# Reshaping a minibinder, one side chain at a time

Our target was a carrier domain-containing protein from Corynebacterium.

Target sequence: MSLSPVELRADVAALLGVSVEALDDAAPLTDQGLDSMRLITLIEQWRAKGTEVDFFTISSLPCLRDWESYVCGEGSI

Starting binder, 84 residues: MSAAERRRIRRFLRFYKKYMAYIERKMRILKRRYRRLQRRLRTAGGREARRIRRKLRRIRSRLYWAGPAYLMMRADYYELKAQL

Here is the predicted structure of the unmutated complex.
């Protein structure tokens, strides 16, 4: 089961407590309120829905643009 | 604190331990590969040297972002654990 770009953005916005329009694709997510508890919550939510995301990979990607490429696309750059 | 809240905290601590251990292992693997590639670079030339430098850049980037994430997670883990 895969996550669409729209679903990804909605999940991240909800996690951070902001609107989708407030997300900055290129800025570090840690600058936008991402912390370790929120990240774990998100990964476990996705796992419960059957979407597997590698925790190390996502933790090594700084911004939503990179996340989108990995989670929704081939993710091989 | 309530028994329910204690159970919730313990659940998060288990997640923290799981993911910290995983990230530690992955970072150790990358650091070992980095050192191995550095050694090979000392005697490499031409095309091989360029290939190795590209790999080193990719590993540095991964560690640059993963390292701070791990350290913040470790700090959060101990802060949460102290509430018990």

Every structure and outcome here is a model's prediction, plausible but never measured.

## 1. Trial A69F

Predicted affinity for the target after A69F: greatly improved. Let's look at the binder's second helix, where Ala69 had only grazed the target's Ser59. Phenylalanine reached much further, lying against Asp35, Ser36, Leu39, Phe55 and Ser59. Nearby binder residues joined in, with Trp65 meeting the target's Pro28, and Met72 meeting Asp35 and Ser36.

We can infer that the ring filled a partly hydrophobic hollow that a methyl group had left open. A69F was carried forward into the running best.

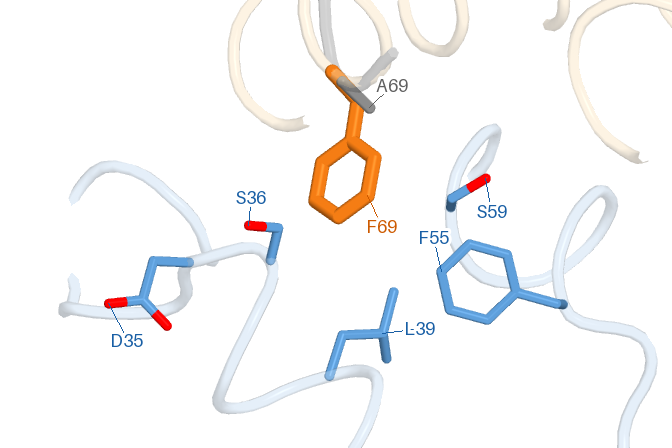
A69F, with the old side chain in gray, the new one in orange, and the target's Asp35, Ser36, Leu39, Phe55 and Ser59 in blue. The close-ups each come from a single predicted structure, whose polar contacts are dashed; some don't hold up in repeat predictions, and the text doesn't count them.

## 2. Trial F15L

Against the running best, F15L was predicted to make a better binder. Now we're on the first helix, where Phe15 had rested against the target's Ile40 and Glu44. Leucine touched the very same residues, so the contacts alone don't explain the gain. Perhaps its branched side chain fitted beside Ile40 more comfortably than a flat ring. F15L was kept.

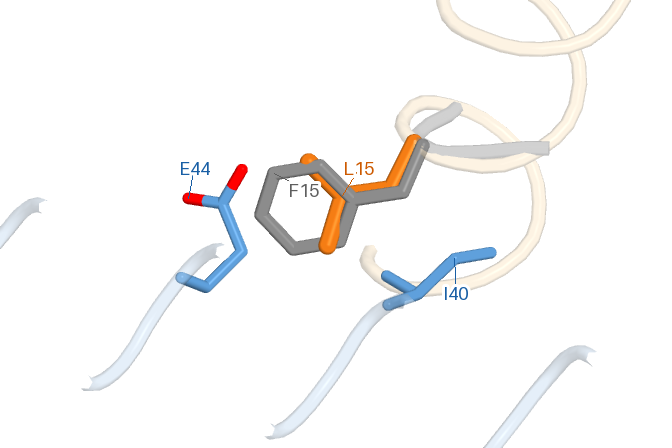
F15L beside the target's Ile40 and Glu44.

## 3. Trial R62M

Once R62M was introduced, the modelled interaction with the target persisted essentially unaltered. In the running best, Arg62 on the second helix lay against the target's Ser60. Methionine kept that contact and added Phe56, a natural partner for a nonpolar chain. Elsewhere, the binder's Tyr19 lost its hydrogen bond to the target's Arg47. Either these changes offset each other or neither mattered much. Arg62 stayed.

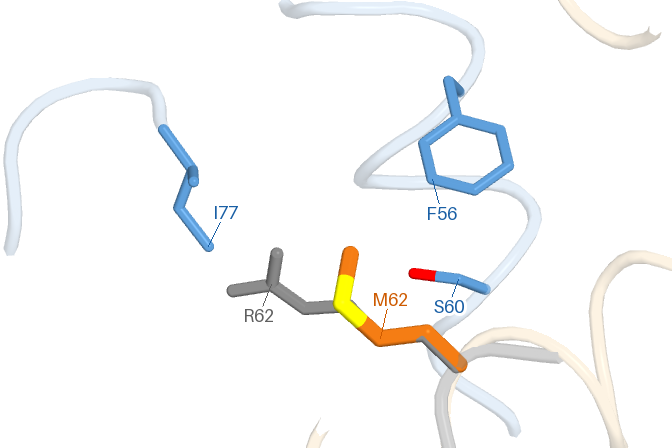
R62M near the target's Phe56 and Ser60.

## 4. Trial F69R

Judged against the running best, F69R conferred diminished predicted binding. Remember how broadly Phe69 had spread across the target. Arginine formed a hydrogen bond to Ser36 and still touched Leu39, but it gave up Asp35, Phe55 and Ser59. The binder's Tyr16 also lost its hold on Ser36 and its nonpolar contact with Met37, and Met72 left Asp35, although Tyr22 gained Phe55.

You might have expected a salt bridge with Asp35, but none appeared. A flexible, charged chain was apparently a poor stand-in for the ring, and Phe69 was retained.

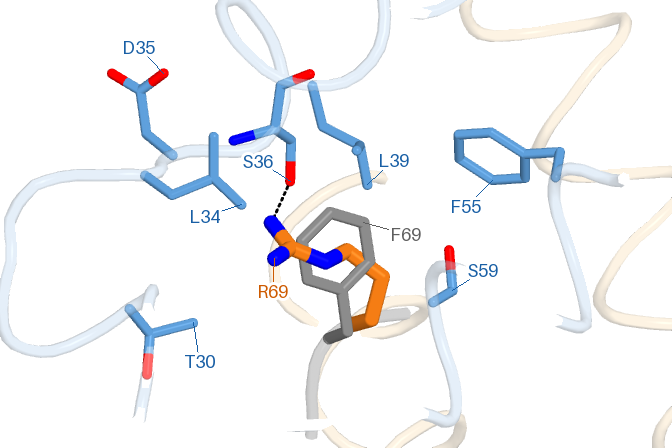
F69R among target residues including Asp35, Ser36, Leu39, Phe55 and Ser59.

## 5. Trial L80S

With L80S in the binder, binding was expected to weaken sharply. Leu80, near the end of the second helix, had leaned on the target's Met37, while serine made no lasting contact with the target. Leucine and methionine make a good hydrophobic pair, and a short polar side chain probably left Met37 less well covered. Serine also favors helices less than leucine does, which may have added to the cost. Leu80 stayed.

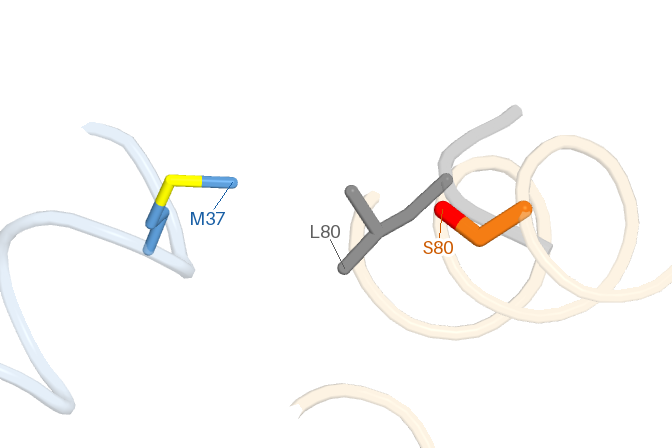
L80S and the target's Met37.

## 6. Trial I23R

Carrying I23R, the binder was predicted to attach far less firmly. Ile23, on the first helix, had sat against the target's neighboring rings, Phe55 and Phe56. Arginine held on to Phe56 alone. And notice how the disturbance spread: the binder's Lys18 lost its salt bridge with Glu44, Tyr19 its hydrogen bond to Arg47, and Ala66 its contact with Phe56.

A long, charged side chain seems to have been hard to accommodate beside those rings, and it may have shifted the binder's seating. The substitution was dropped.

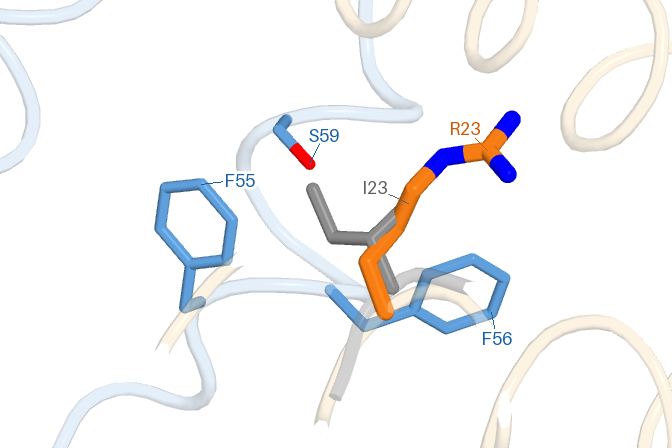
I23R facing the target's Phe55, Phe56 and Ser59.

## 7. Trial I23S

Computed affinity for the target after I23S: improved. Here was the same position with a much smaller side chain. Where isoleucine had pressed against Phe55 and Phe56, serine only brushed them. Meanwhile, over on the second helix, the binder's Phe69 exchanged its contact with Phe55 for one with the target's Thr30.

How could touching less help? One reading is that bulk at position 23 had crowded the interface, and removing it let Phe69 settle differently. That would fit the arginine result too. I23S entered the running best.

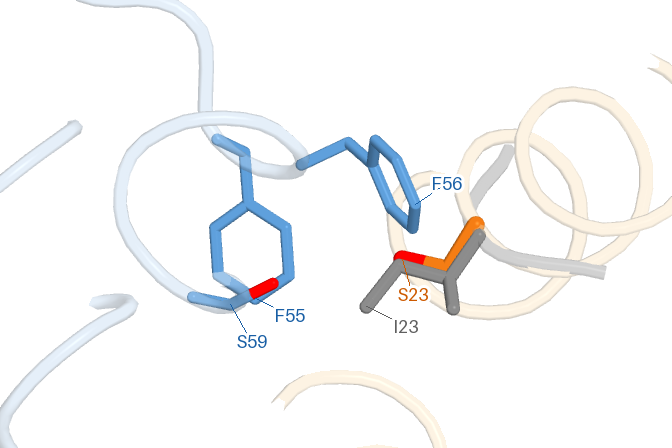
I23S facing the target's Phe55, Phe56 and Ser59.

## 8. Trial Y22M

Against the running best, Y22M was predicted to leave binding about the same. Tyr22, on the first helix, had hydrogen-bonded to the target's Asp54 and lain against both Asp54 and Phe56. Methionine kept only Phe56, but the binder's Lys26 formed a salt bridge with Asp54. That may have compensated, or the tyrosine's bond may simply have been worth little. Tyr22 remained.

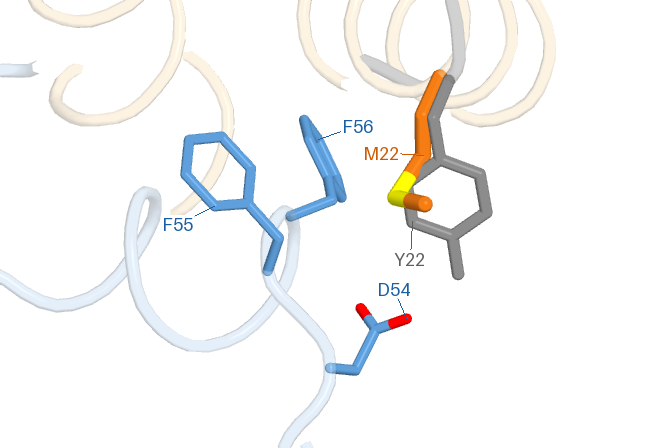
Y22M near the target's Asp54, Phe55 and Phe56.

## 9. Trial F69A

Once F69A was introduced, the modelled interaction weakened. This reversed the first substitution, now in a binder carrying Leu15 and Ser23. Phe69 had been touching the target's Thr30, Asp35, Ser36, Leu39 and Ser59, whereas alanine just skimmed Ser59. The binder's Met72 also slipped away from Asp35.

So alanine and arginine had both fallen short of phenylalanine, suggesting that this site needed bulk and nonpolar character together. Phe69 stayed.

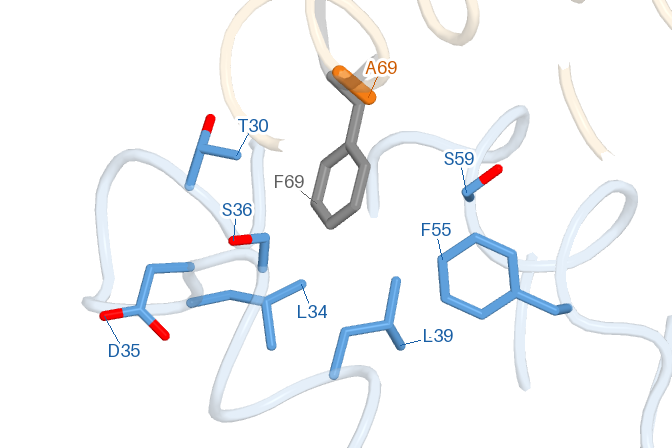
F69A among target residues including Thr30, Asp35, Ser36, Leu39 and Ser59.

## 10. Trial S23F

Judged against the running best, S23F conferred poorer predicted binding. Locally it looked attractive: serine had scarcely reached the target's Phe55 and Phe56, and the new ring met both, plus Ser59. But the binder's Phe69 lost Thr30 and Asp35.

Think of positions 23 and 69 as sharing neighboring space, since a ring at either could reach Ser59. Isoleucine, arginine and phenylalanine had all fared worse than serine at 23, consistent with a need for room. Ser23 was retained.

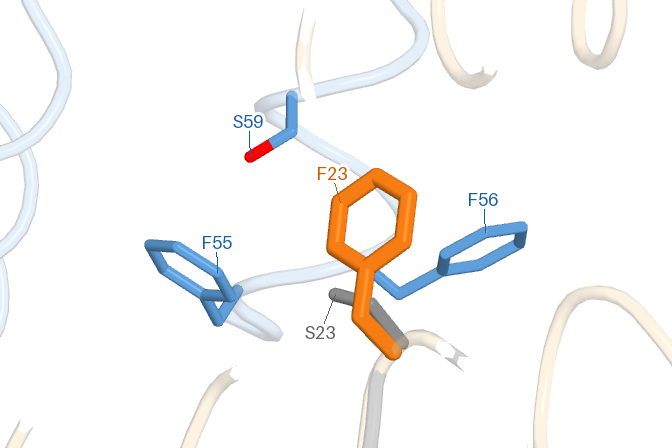
S23F facing the target's Phe55, Phe56 and Ser59.

## 11. Trial R62M

With R62M introduced into the binder that now carried Ser23, binding was expected to stay about the same. This time Arg62 had been hydrogen-bonded to the target's Ser60 as well as resting on it. Methionine lost that bond, stayed against Ser60 and added Phe56. Seeing the same outcome in both backgrounds suggests that this position accepted either a charged or a nonpolar long chain. Arg62 was left in place.

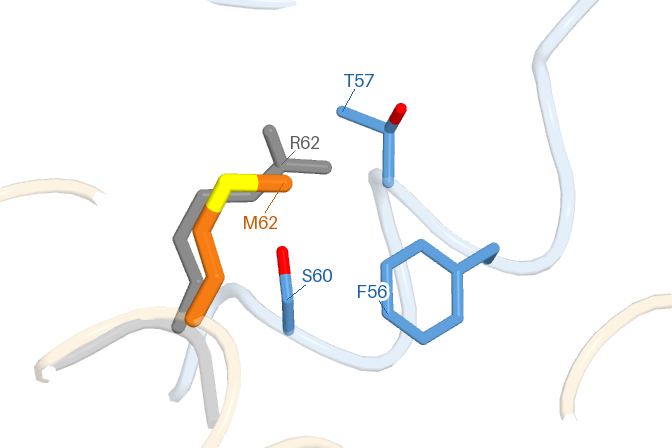
R62M near the target's Phe56, Thr57 and Ser60.

## 12. Trial Y16F

Carrying Y16F, the binder was predicted to attach about as firmly as before. This substitution on the first helix removed only a hydroxyl group. Tyr16 had hydrogen-bonded to the target's Ser36 and the backbone of Met37, while nestling against Met37 and Ile40. Phenylalanine lost the bonds but lay against Ser36, Met37 and Ile40.

The ring was presumably doing most of the work. Interface hydrogen bonds often bring little net gain, because they replace bonds to water. Tyr16 stayed.

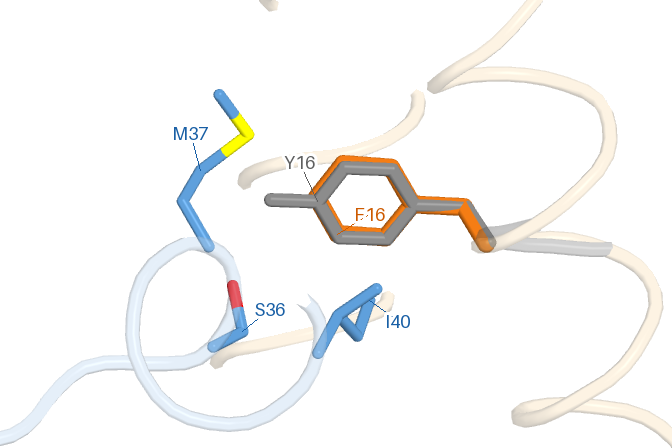
Y16F beside the target's Ser36, Met37 and Ile40.

## 13. Trial K26R

Predicted affinity for the target after K26R: essentially unchanged. Lys26, on the first helix, had lain along the target's Phe56. Arginine did likewise and added a salt bridge with Asp54. Why no gain? The contacts don't tell us, though a charge pair exposed to water is often worth little. The running best kept Lys26.

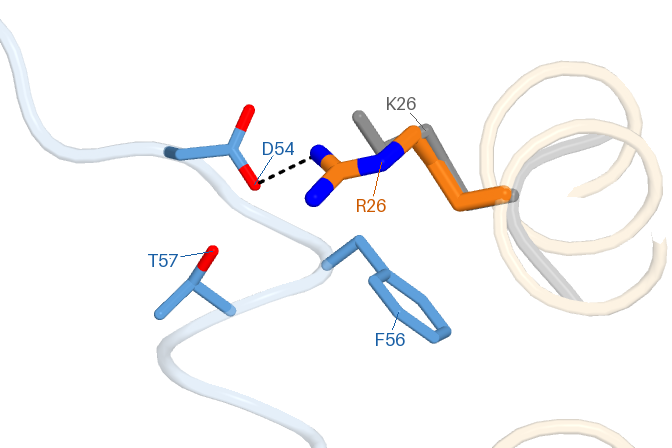
K26R near the target's Asp54, Phe56 and Thr57.

## 14. Trial L15V

Against the running best, L15V was predicted to make a poorer binder. Leucine had sat against the target's Ile40 and Glu44, but the shorter valine hardly reached either. The binder's Lys18 also lost its salt bridge with Glu44.

Put this beside F15L and you can infer a preferred size: phenylalanine was perhaps too bulky, valine too short, and leucine a closer fit. Leu15 stayed.

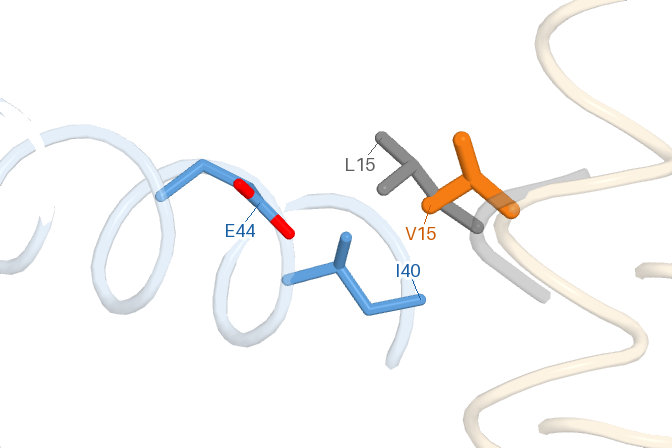
L15V beside the target's Ile40 and Glu44.

## 15. Trial Y19L

Once Y19L was introduced, the computed interaction weakened. Tyr19, on the first helix, had spanned the target's Ile40, Ile43, Glu44 and Phe55, with a hydrogen bond to Glu44. Leucine kept only Ile40 and Phe55. The binder's Leu15 and Lys18 both lost Glu44 as well, and easing the like-charge approach of Lys18 to the target's Arg47 evidently wasn't enough to compensate.

Tyrosine probably suited this spot by offering a ring to the hydrophobic residues and a hydroxyl to the acid, though this trial couldn't separate the two. Tyr19 was retained.

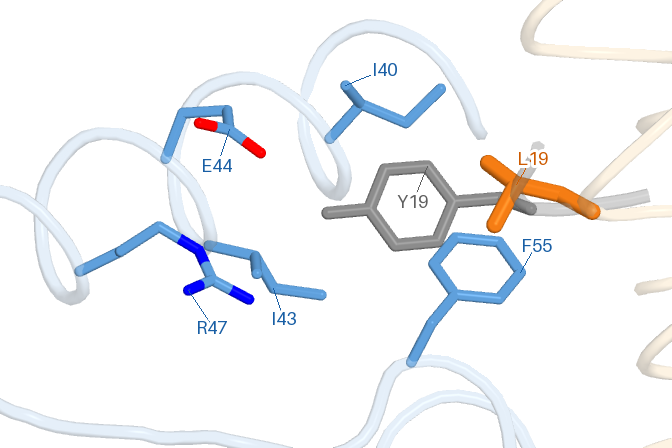
Y19L among the target's Ile40, Ile43, Glu44, Arg47 and Phe55.

## 16. Trial M72K

Judged against the running best, M72K conferred no real change in predicted binding. Met72, on the second helix, had touched the target's Asp35. Lysine made no persistent contact, despite carrying the opposite charge to that aspartate. The methionine contact therefore looked dispensable, which suggests that losing it was not the main cost of replacing Phe69. Met72 stayed.

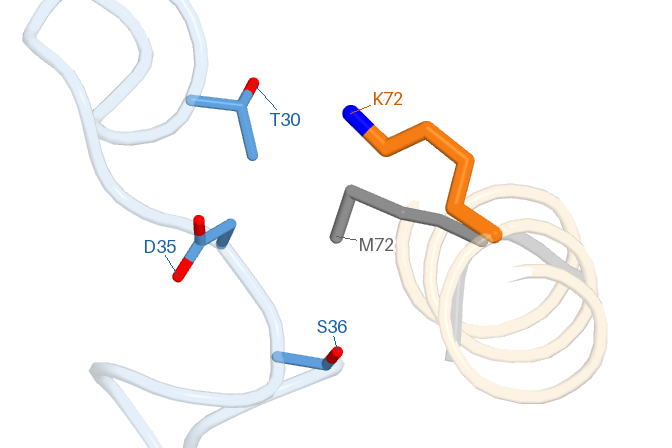
M72K near the target's Thr30, Asp35 and Ser36.

## What this target wants

The best design overall carried A69F, F15L and I23S. It was predicted to bind far better than the starting binder, with a confidently modelled interface.

Final binder: MSAAERRRIRRFLRLYKKYMAYSERKMRILKRRYRRLQRRLRTAGGREARRIRRKLRRIRSRLYWAGPFYLMMRADYYELKAQL

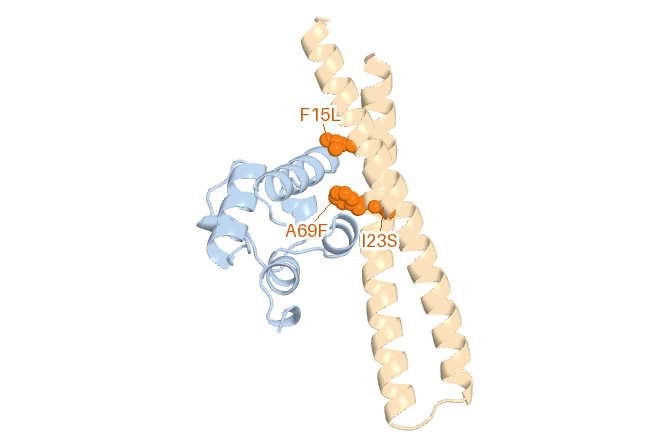
The final complex, with the target in pale blue, the binder in pale orange, and the side chains that differ from the start as orange spheres.

So what should you take away? The predictions favored a large nonpolar ring at binder position 69, against the target's Leu39 and its neighbors, together with a small side chain at 23, beside Phe55 and Phe56. On the patch around the target's Ile40 and Glu44, they favored leucine at 15 and tyrosine at 19. They also favored leucine over serine at 80, although its contact with Met37 was not a steady feature of the final model.

Binder positions 16, 22, 26, 62 and 72 tolerated the substitutions tried, and trading hydrogen bonds or salt bridges there made little predicted difference. By these predictions, you should avoid bulk at 23, arginine at 23 or 69, and cutting back the side chains at 15, 19, 69 or 80 from those in the final design. Above all, the predictions favored hydrophobic side chains of a fitting size, with enough room to settle.